Biochemist: The target is a FadR family transcriptional regulator from Marinilactibacillus psychrotolerans: MENKTLVEITTQKILSYIQEHKLQIGDRLPNEFTLAEQLKVSRNTIREATKMLKSRNIIEVKQGSRIFINAKKD

The starting binder is a nanobody: QVQLVESGGGLVQAGGSLRLSCTASGRTYDIVKMAWFRQAPGKERDRVSAIILIGGSTWYHDSVKGRFTISRDNAKNTVYLQMNSLKPEDTAVYYCAASEDLSARRPEEYDYWGQGTQVTVSS

Backbone model:
Amino acid sequence: MENKTLVEITTQKILSYIQEHKLQIGDRLPNEFTLAEQLKVSRNTIREATKMLKSRNIIEVKQGSRIFINAKKD
Amino acid sequence: QVQLVESGGGLVQAGGSLRLSCTASGRTYDIVKMAWFRQAPGKERDRVSAIILIGGSTWYHDSVKGRFTISRDNAKNTVYLQMNSLKPEDTAVYYCAASEDLSARRPEEYDYWGQGTQVTVSS
Repeated sequence: MENKTLVEITTQKILSYIQEHKLQIGDRLPNEFTLAEQLKVSRNTIREATKMLKSRNIIEVKQGSRIFINAKKD
Repeated sequence: QVQLVESGGGLVQAGGSLRLSCTASGRTYDIVKMAWFRQAPGKERDRVSAIILIGGSTWYHDSVKGRFTISRDNAKNTVYLQMNSLKPEDTAVYYCAASEDLSARRPEEYDYWGQGTQVTVSS
């Protein structure tokens, strides 16, 4: 049985959100407060999940806590 | 764990076509990028094409642009490489690779690899 951390589960929920809403590279995600509310997790958990997504180069965080799907081309 | 299985390699005459397939199984929803690499004897493993699974954006090495097409079938967890107008210099072992990191470019930045499939293009 595979046991996932809450942060790992939350990261996967954010990726599923992107697919469900058909977001593209360069599109904006909801901020951390909105994500926490929509995904029913704590703000700390969202913050850790966004850090993981940033370290994986999937998102960028710009001034004003604006979260974007990374648009960097190959 | 993710497993990648390639198929579709073979021997073909110059000017011919082949279609490679790569089917992913296991924890596939963490994968955000897939790529085809190739390696000829005595050479480094080079990236041929890539596809970003968010939105479907693609990349091609200049040596294959216009001849090769990468595509994805989400329903089958399968990525394809359609190779047209094949040349002897396309002869190599072709590898499917996948990454959880959207910026992956070099081979060491890909987390999962298939076993490889031989493509041989004769004169």

Where do they meet?

Structural biologist: At the target's helical residues Gln12, Leu15, Ile18 and Arg56, strand residue Ile69, and loops bearing Lys4, Ile25, Asn57, Ile58 and Asp74. Numbering is sequential along each chain. All structures and binding effects here are computed, not measured.

Biochemist: Is R105N predicted to improve on the starting design?

Structural biologist: No, a step backward. Arg105 in CDR3 forms a salt bridge with the target's Asp74 and hydrogen bonds to the backbone of Lys73 and Asp74. Shorter, neutral asparagine probably cannot replace it, and the binder's placement becomes uncertain.

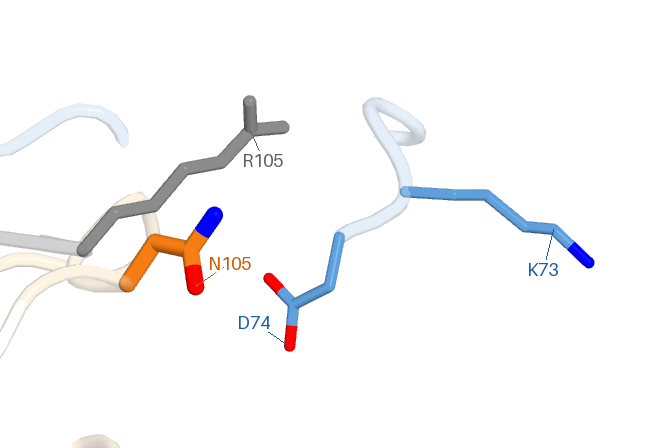
R105N near target Lys73 and Asp74, with the old side chain gray, the new one orange and target residues blue. These views use one predicted model apiece and draw its polar contacts as dashes; the text counts only contacts that most of the models share.

Biochemist: Does S103G disrupt association?

Structural biologist: No, predicted association is essentially unaffected. Ser103 in CDR3 hydrogen-bonds to the target's Asn57, while glycine only grazes Arg56 and Asn57. The hydroxyl seems dispensable, but the starting design stays the incumbent.

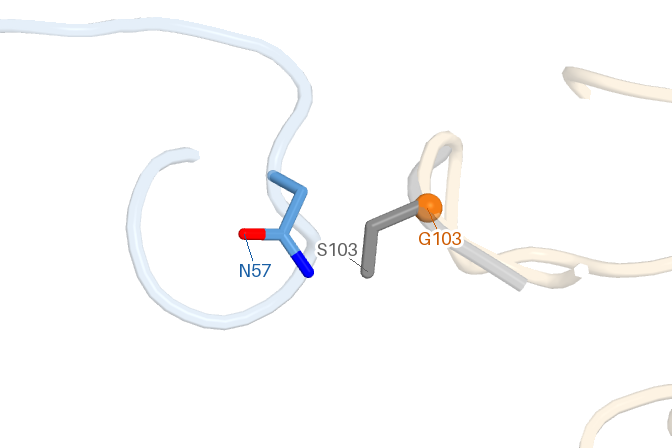
S103G beside target Asn57.

Biochemist: What's the verdict on D101N+L102F?

Structural biologist: Unfavourable, with much weaker predicted binding. In CDR3, Asp101 hydrogen-bonds to the target's Asn57, while Leu102 pairs backbones with Arg56 and rests against Asn57 and Ile58. The double mutant has no reliable placement, and the lost charge and added bulk cannot be separated.

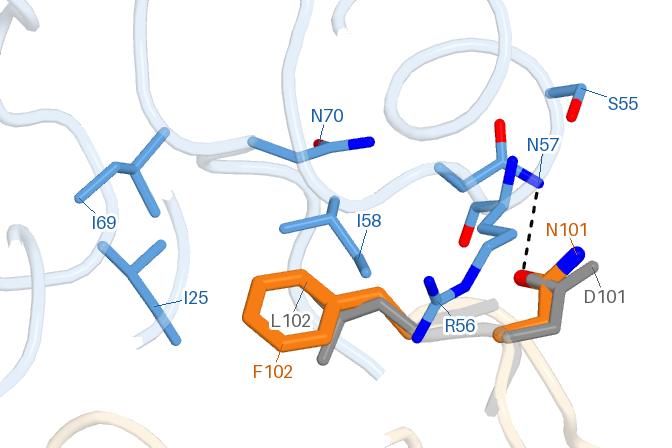
D101N+L102F near target Arg56, Asn57 and Ile58.

Biochemist: Does D101S make it a weaker binder?

Structural biologist: Yes, far weaker in the prediction, with no dependable pose. Aspartate lies against the target's Arg56 while bonding to Asn57, so its charge and reach may both matter.

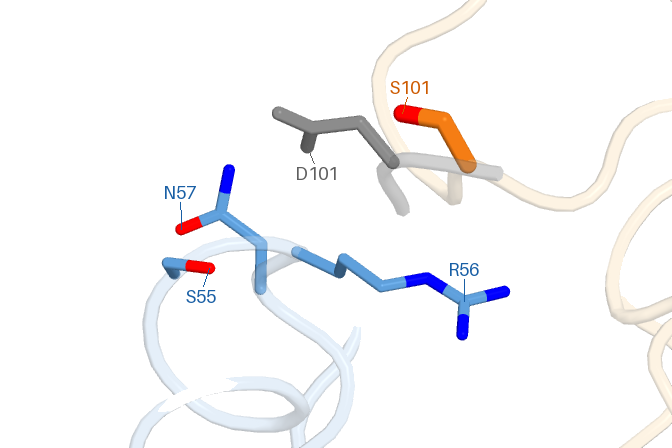
D101S beside target Ser55, Arg56 and Asn57.

Biochemist: Does Y29I give better affinity than the incumbent?

Structural biologist: Yes, much better predicted affinity, making this the incumbent. Tyr29 in CDR1 hydrogen-bonds to the target's Lys4 and leans on Gln12. Isoleucine gives up that bond but nestles against Gln12 and Leu15, and Ile54 in CDR2 gains contact with the target's Gln24 and Ile25. A compact hydrophobe apparently suits this helix face.

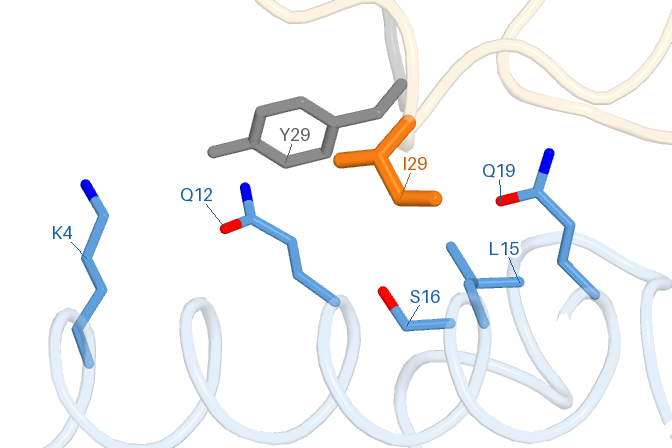
Y29I near target Lys4, Gln12 and Leu15.

Biochemist: Characterise the binding outcome of I29L+D101W.

Structural biologist: Severely impaired predicted binding. Ile29's fit against the target's helix and Asp101's bond to Asn57 give way to an uncertain pose. Given D101S, I suspect the tryptophan, but leucine's effect is not isolated.

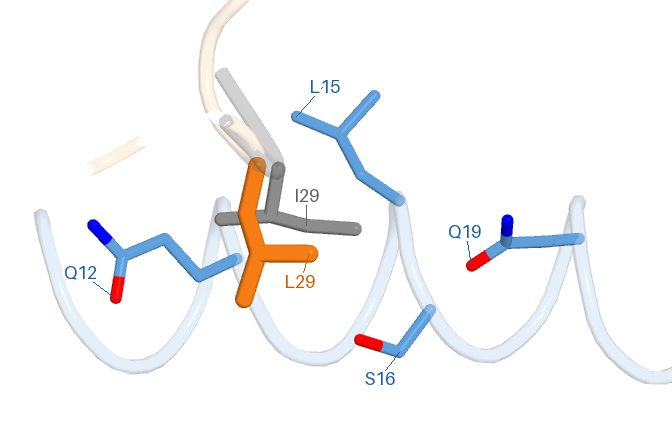
I29L near target Gln12 and Leu15, with the variant laid onto the earlier design's pose.

Biochemist: Is E100K predicted to improve on the incumbent?

Structural biologist: Yes, an improvement, and it is carried forward. Either residue at this CDR3 position makes a backbone hydrogen bond to the target's Arg56, and the binder's Asp30 actually loses a salt bridge to that arginine. The contacts don't explain the gain.

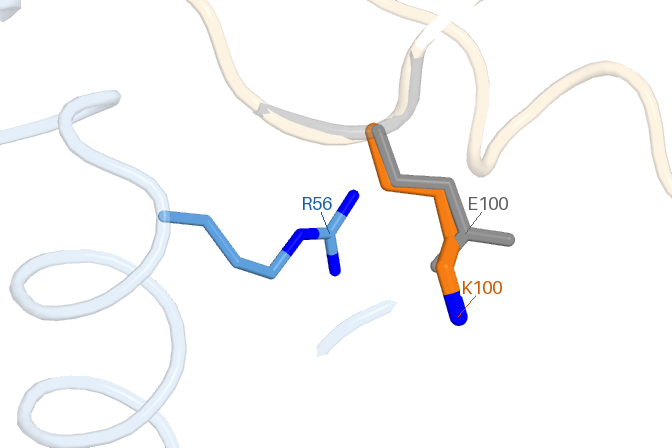
E100K beside target Arg56.

Biochemist: Does K33Y disrupt association?

Structural biologist: Yes, predicted association is badly disrupted. Lys33 in CDR1 forms a salt bridge with the target's Asp74. Neutral tyrosine cannot supply that, and no convincing pose emerges.

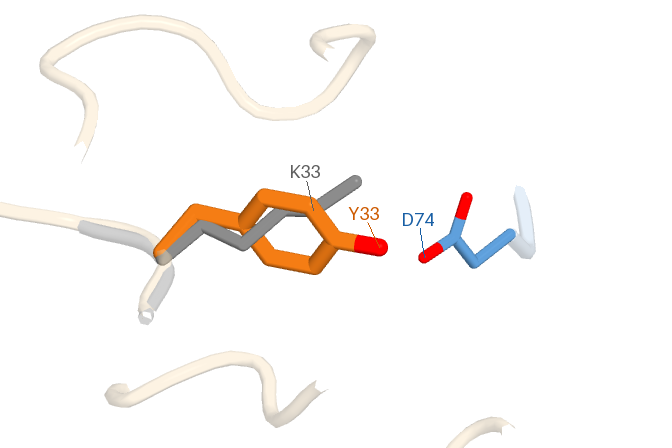
K33Y near target Asp74, with the variant laid onto the earlier design's pose.

Biochemist: What's the verdict on I52V?

Structural biologist: Neutral. Predicted binding is about unchanged, so the incumbent stays. In CDR2, both isoleucine and valine merely brush the target's Ile25, so trimming probably costs little, although the binder's Ile29 loses touch with target Ser16.

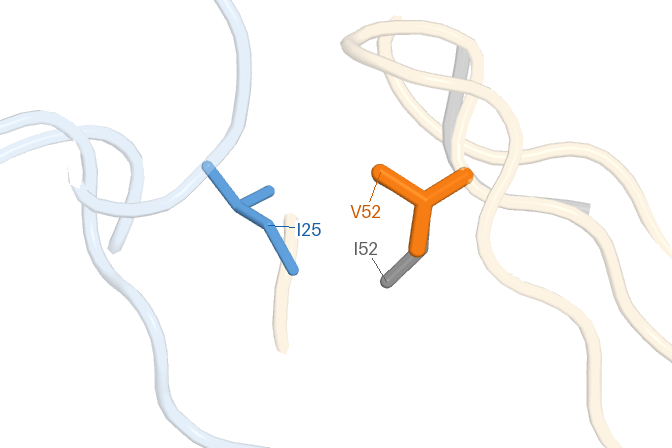
I52V beside target Ile25.

Biochemist: Does K33H make it a weaker binder?

Structural biologist: Yes, predicted to be much weaker. The bridge to the target's Asp74 goes, histidine finds no lasting partner, and the binder's Ile29 slips off target Ser16. Histidine is shorter and mostly uncharged; together with tyrosine, it suggests a need for positive charge here.

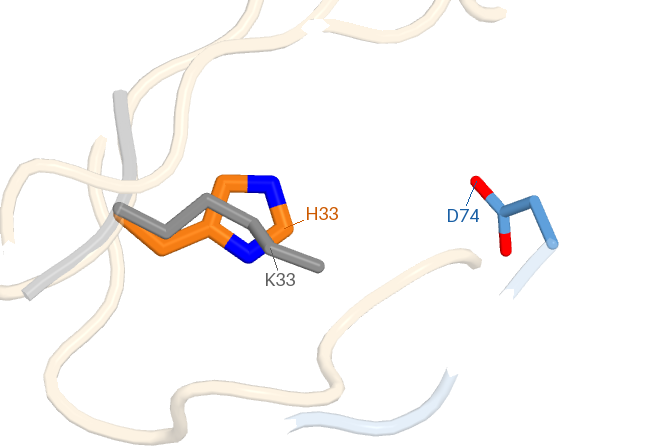
K33H near target Asp74.

Biochemist: Does I29S give better affinity?

Structural biologist: No, poorer predicted affinity. Serine hydrogen-bonds to the target's Gln12, but isoleucine covers Gln12, Leu15 and Ser16. That nonpolar coverage seems worth more than the polar bond.

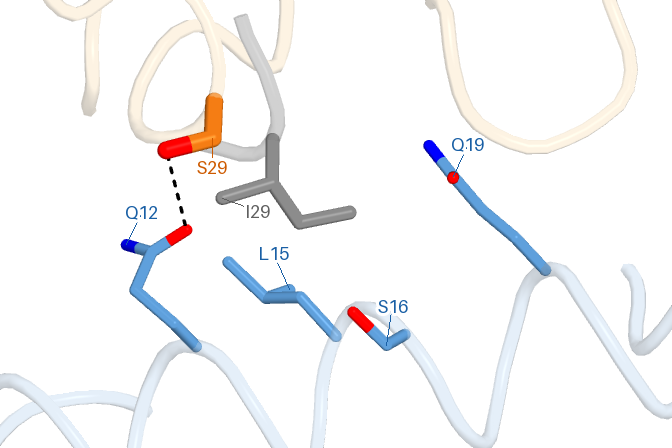
I29S near target Gln12, Leu15 and Ser16.

Biochemist: Characterise the outcome of D101L.

Structural biologist: Greatly impaired binding in the model, and an unreliable pose. Leucine is near aspartate's size, but its side chain cannot hydrogen-bond to the target's Asn57. Filling the space appears insufficient.

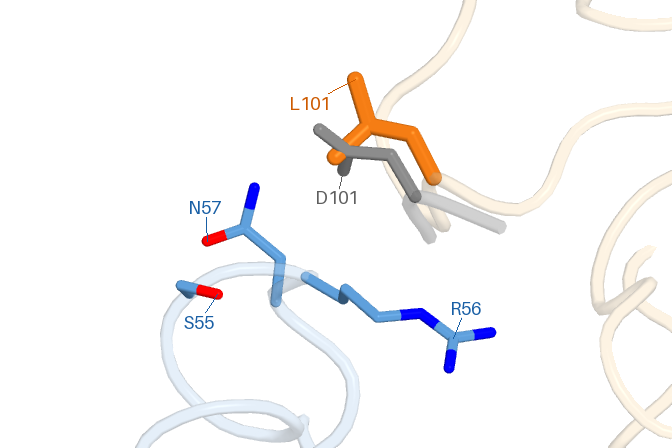
D101L beside target Ser55, Arg56 and Asn57.

Biochemist: Is D30S predicted to be an improvement?

Structural biologist: No, a step backward. Asp30 in CDR1 has a backbone hydrogen bond to the target's Arg56, whereas serine only skims Gln12 and Leu15. The binder's Lys100 loses its own bond to Arg56 and sits against that like charge, while Ile54 leaves target Ile18. The acid may help organise this positive neighbourhood.

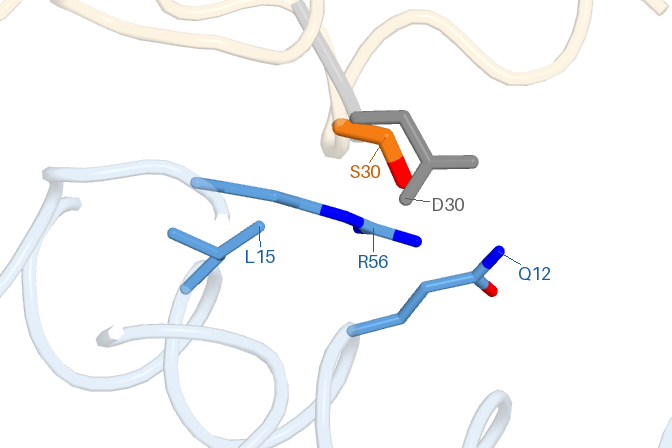
D30S near target Gln12, Leu15 and Arg56.

Biochemist: Does R27D+I52W disrupt association?

Structural biologist: No, predicted association is promoted, and this becomes the incumbent. Arg27 in CDR1 hardly reaches the target's Gln12; aspartate hydrogen-bonds to it and forms a salt bridge with Lys4. Trp52 trades isoleucine's glancing contact with target Ile25 for packing against Lys73 and Asp74. The binder's Asp30 also regains its bridge to Arg56. Charge matching and added surface could both help, but neither mutation is isolated.

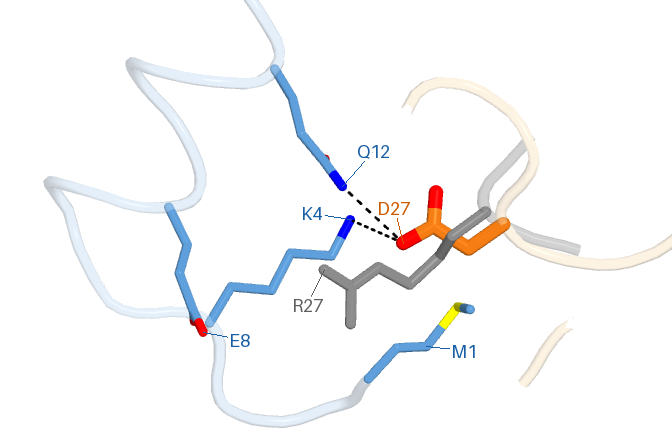
R27D near target Lys4, Glu8 and Gln12.

Biochemist: What's the verdict on L102Y?

Structural biologist: Unfavourable, with far weaker predicted binding. Tyrosine keeps leucine's backbone bond to the target's Arg56 and its contact with Ile58, and adds Ile25, Asn57 and Asn70. The contacts alone don't explain the loss; perhaps the ring is too bulky.

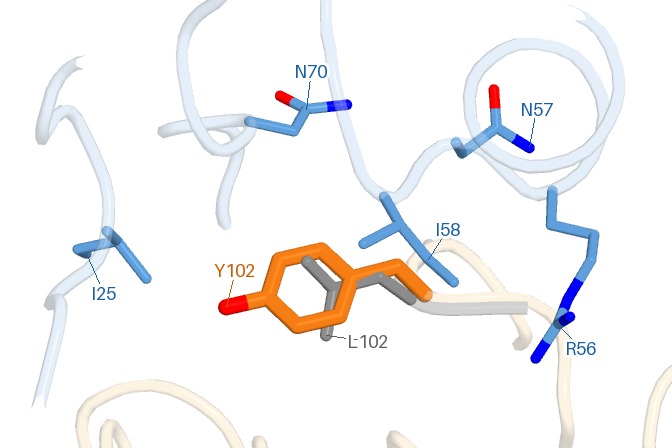
L102Y among target Ile25, Arg56, Asn57, Ile58 and Asn70.

Biochemist: Does I29N+D30M make it a weaker binder?

Structural biologist: Yes, a weaker binder by prediction. Asparagine loosens position 29's contact with the target's Gln12 and Leu15. Methionine keeps the backbone bond to Arg56 but loses Asp30's salt bridge there and its hydrogen bond to Gln12. The binder's Asp27 also lets go of Gln12, and Ile54 of Ile18. Either mutation could be responsible.

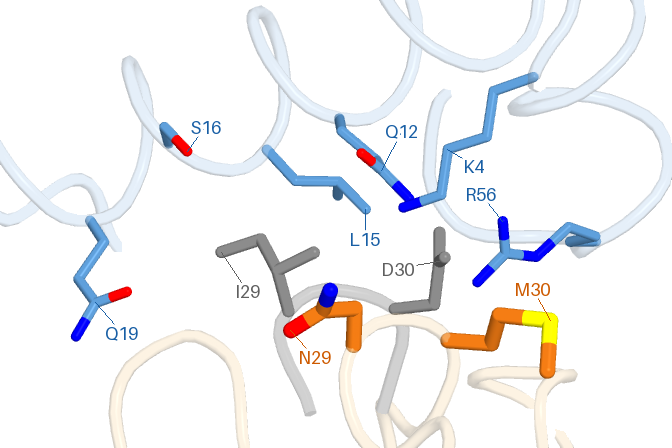
I29N+D30M near target Gln12, Leu15 and Arg56.

Biochemist: Does K100E give better affinity than the incumbent?

Structural biologist: No, poorer predicted affinity. The backbone bond to the target's Arg56 persists, so the contacts again offer no reason, but the reversal confirms the computed preference for lysine.

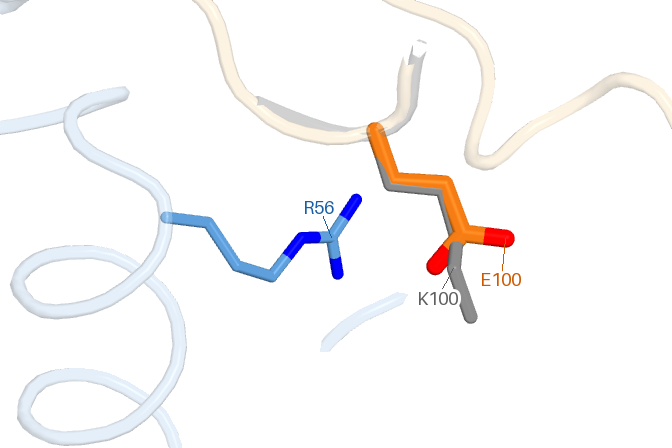
K100E beside target Arg56.

Biochemist: Which design is best overall?

Structural biologist: The one carrying R27D+Y29I+I52W+E100K, which has a confidently modelled interface and is predicted to bind far better than the start: QVQLVESGGGLVQAGGSLRLSCTASGDTIDIVKMAWFRQAPGKERDRVSAIWLIGGSTWYHDSVKGRFTISRDNAKNTVYLQMNSLKPEDTAVYYCAASKDLSARRPEEYDYWGQGTQVTVSS

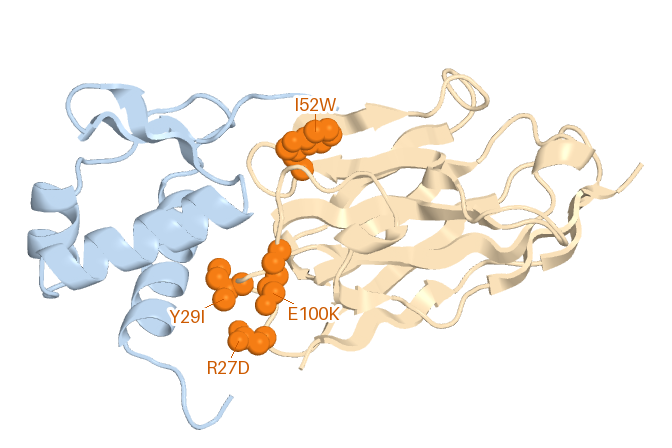
The whole final complex, target pale blue and binder pale orange, with side chains that differ from the start as orange spheres.

Biochemist: So what does this target want from a binder?

Structural biologist: The predictions favour positive side chains around its Asp74, from Lys33 and Arg105, accompanied by framework Arg47. Around its Arg56, Asn57 and Ile58, they favour Asp30, Asp101 and Leu102, plus Lys100 for unclear reasons. Its Gln12 and Leu15 suit a compact hydrophobe, Ile29, while the binder's Ile54 covers Ile18 and Ile69. Asp27 facing its Lys4 and Trp52 against its Lys73 and Asp74 are favoured as a pair. Position 103 tolerates glycine. The predictions argue against removing the charge at binder positions 30, 33, 101 or 105, polar residues at 29, and tyrosine at 102, even though it touches more of the target.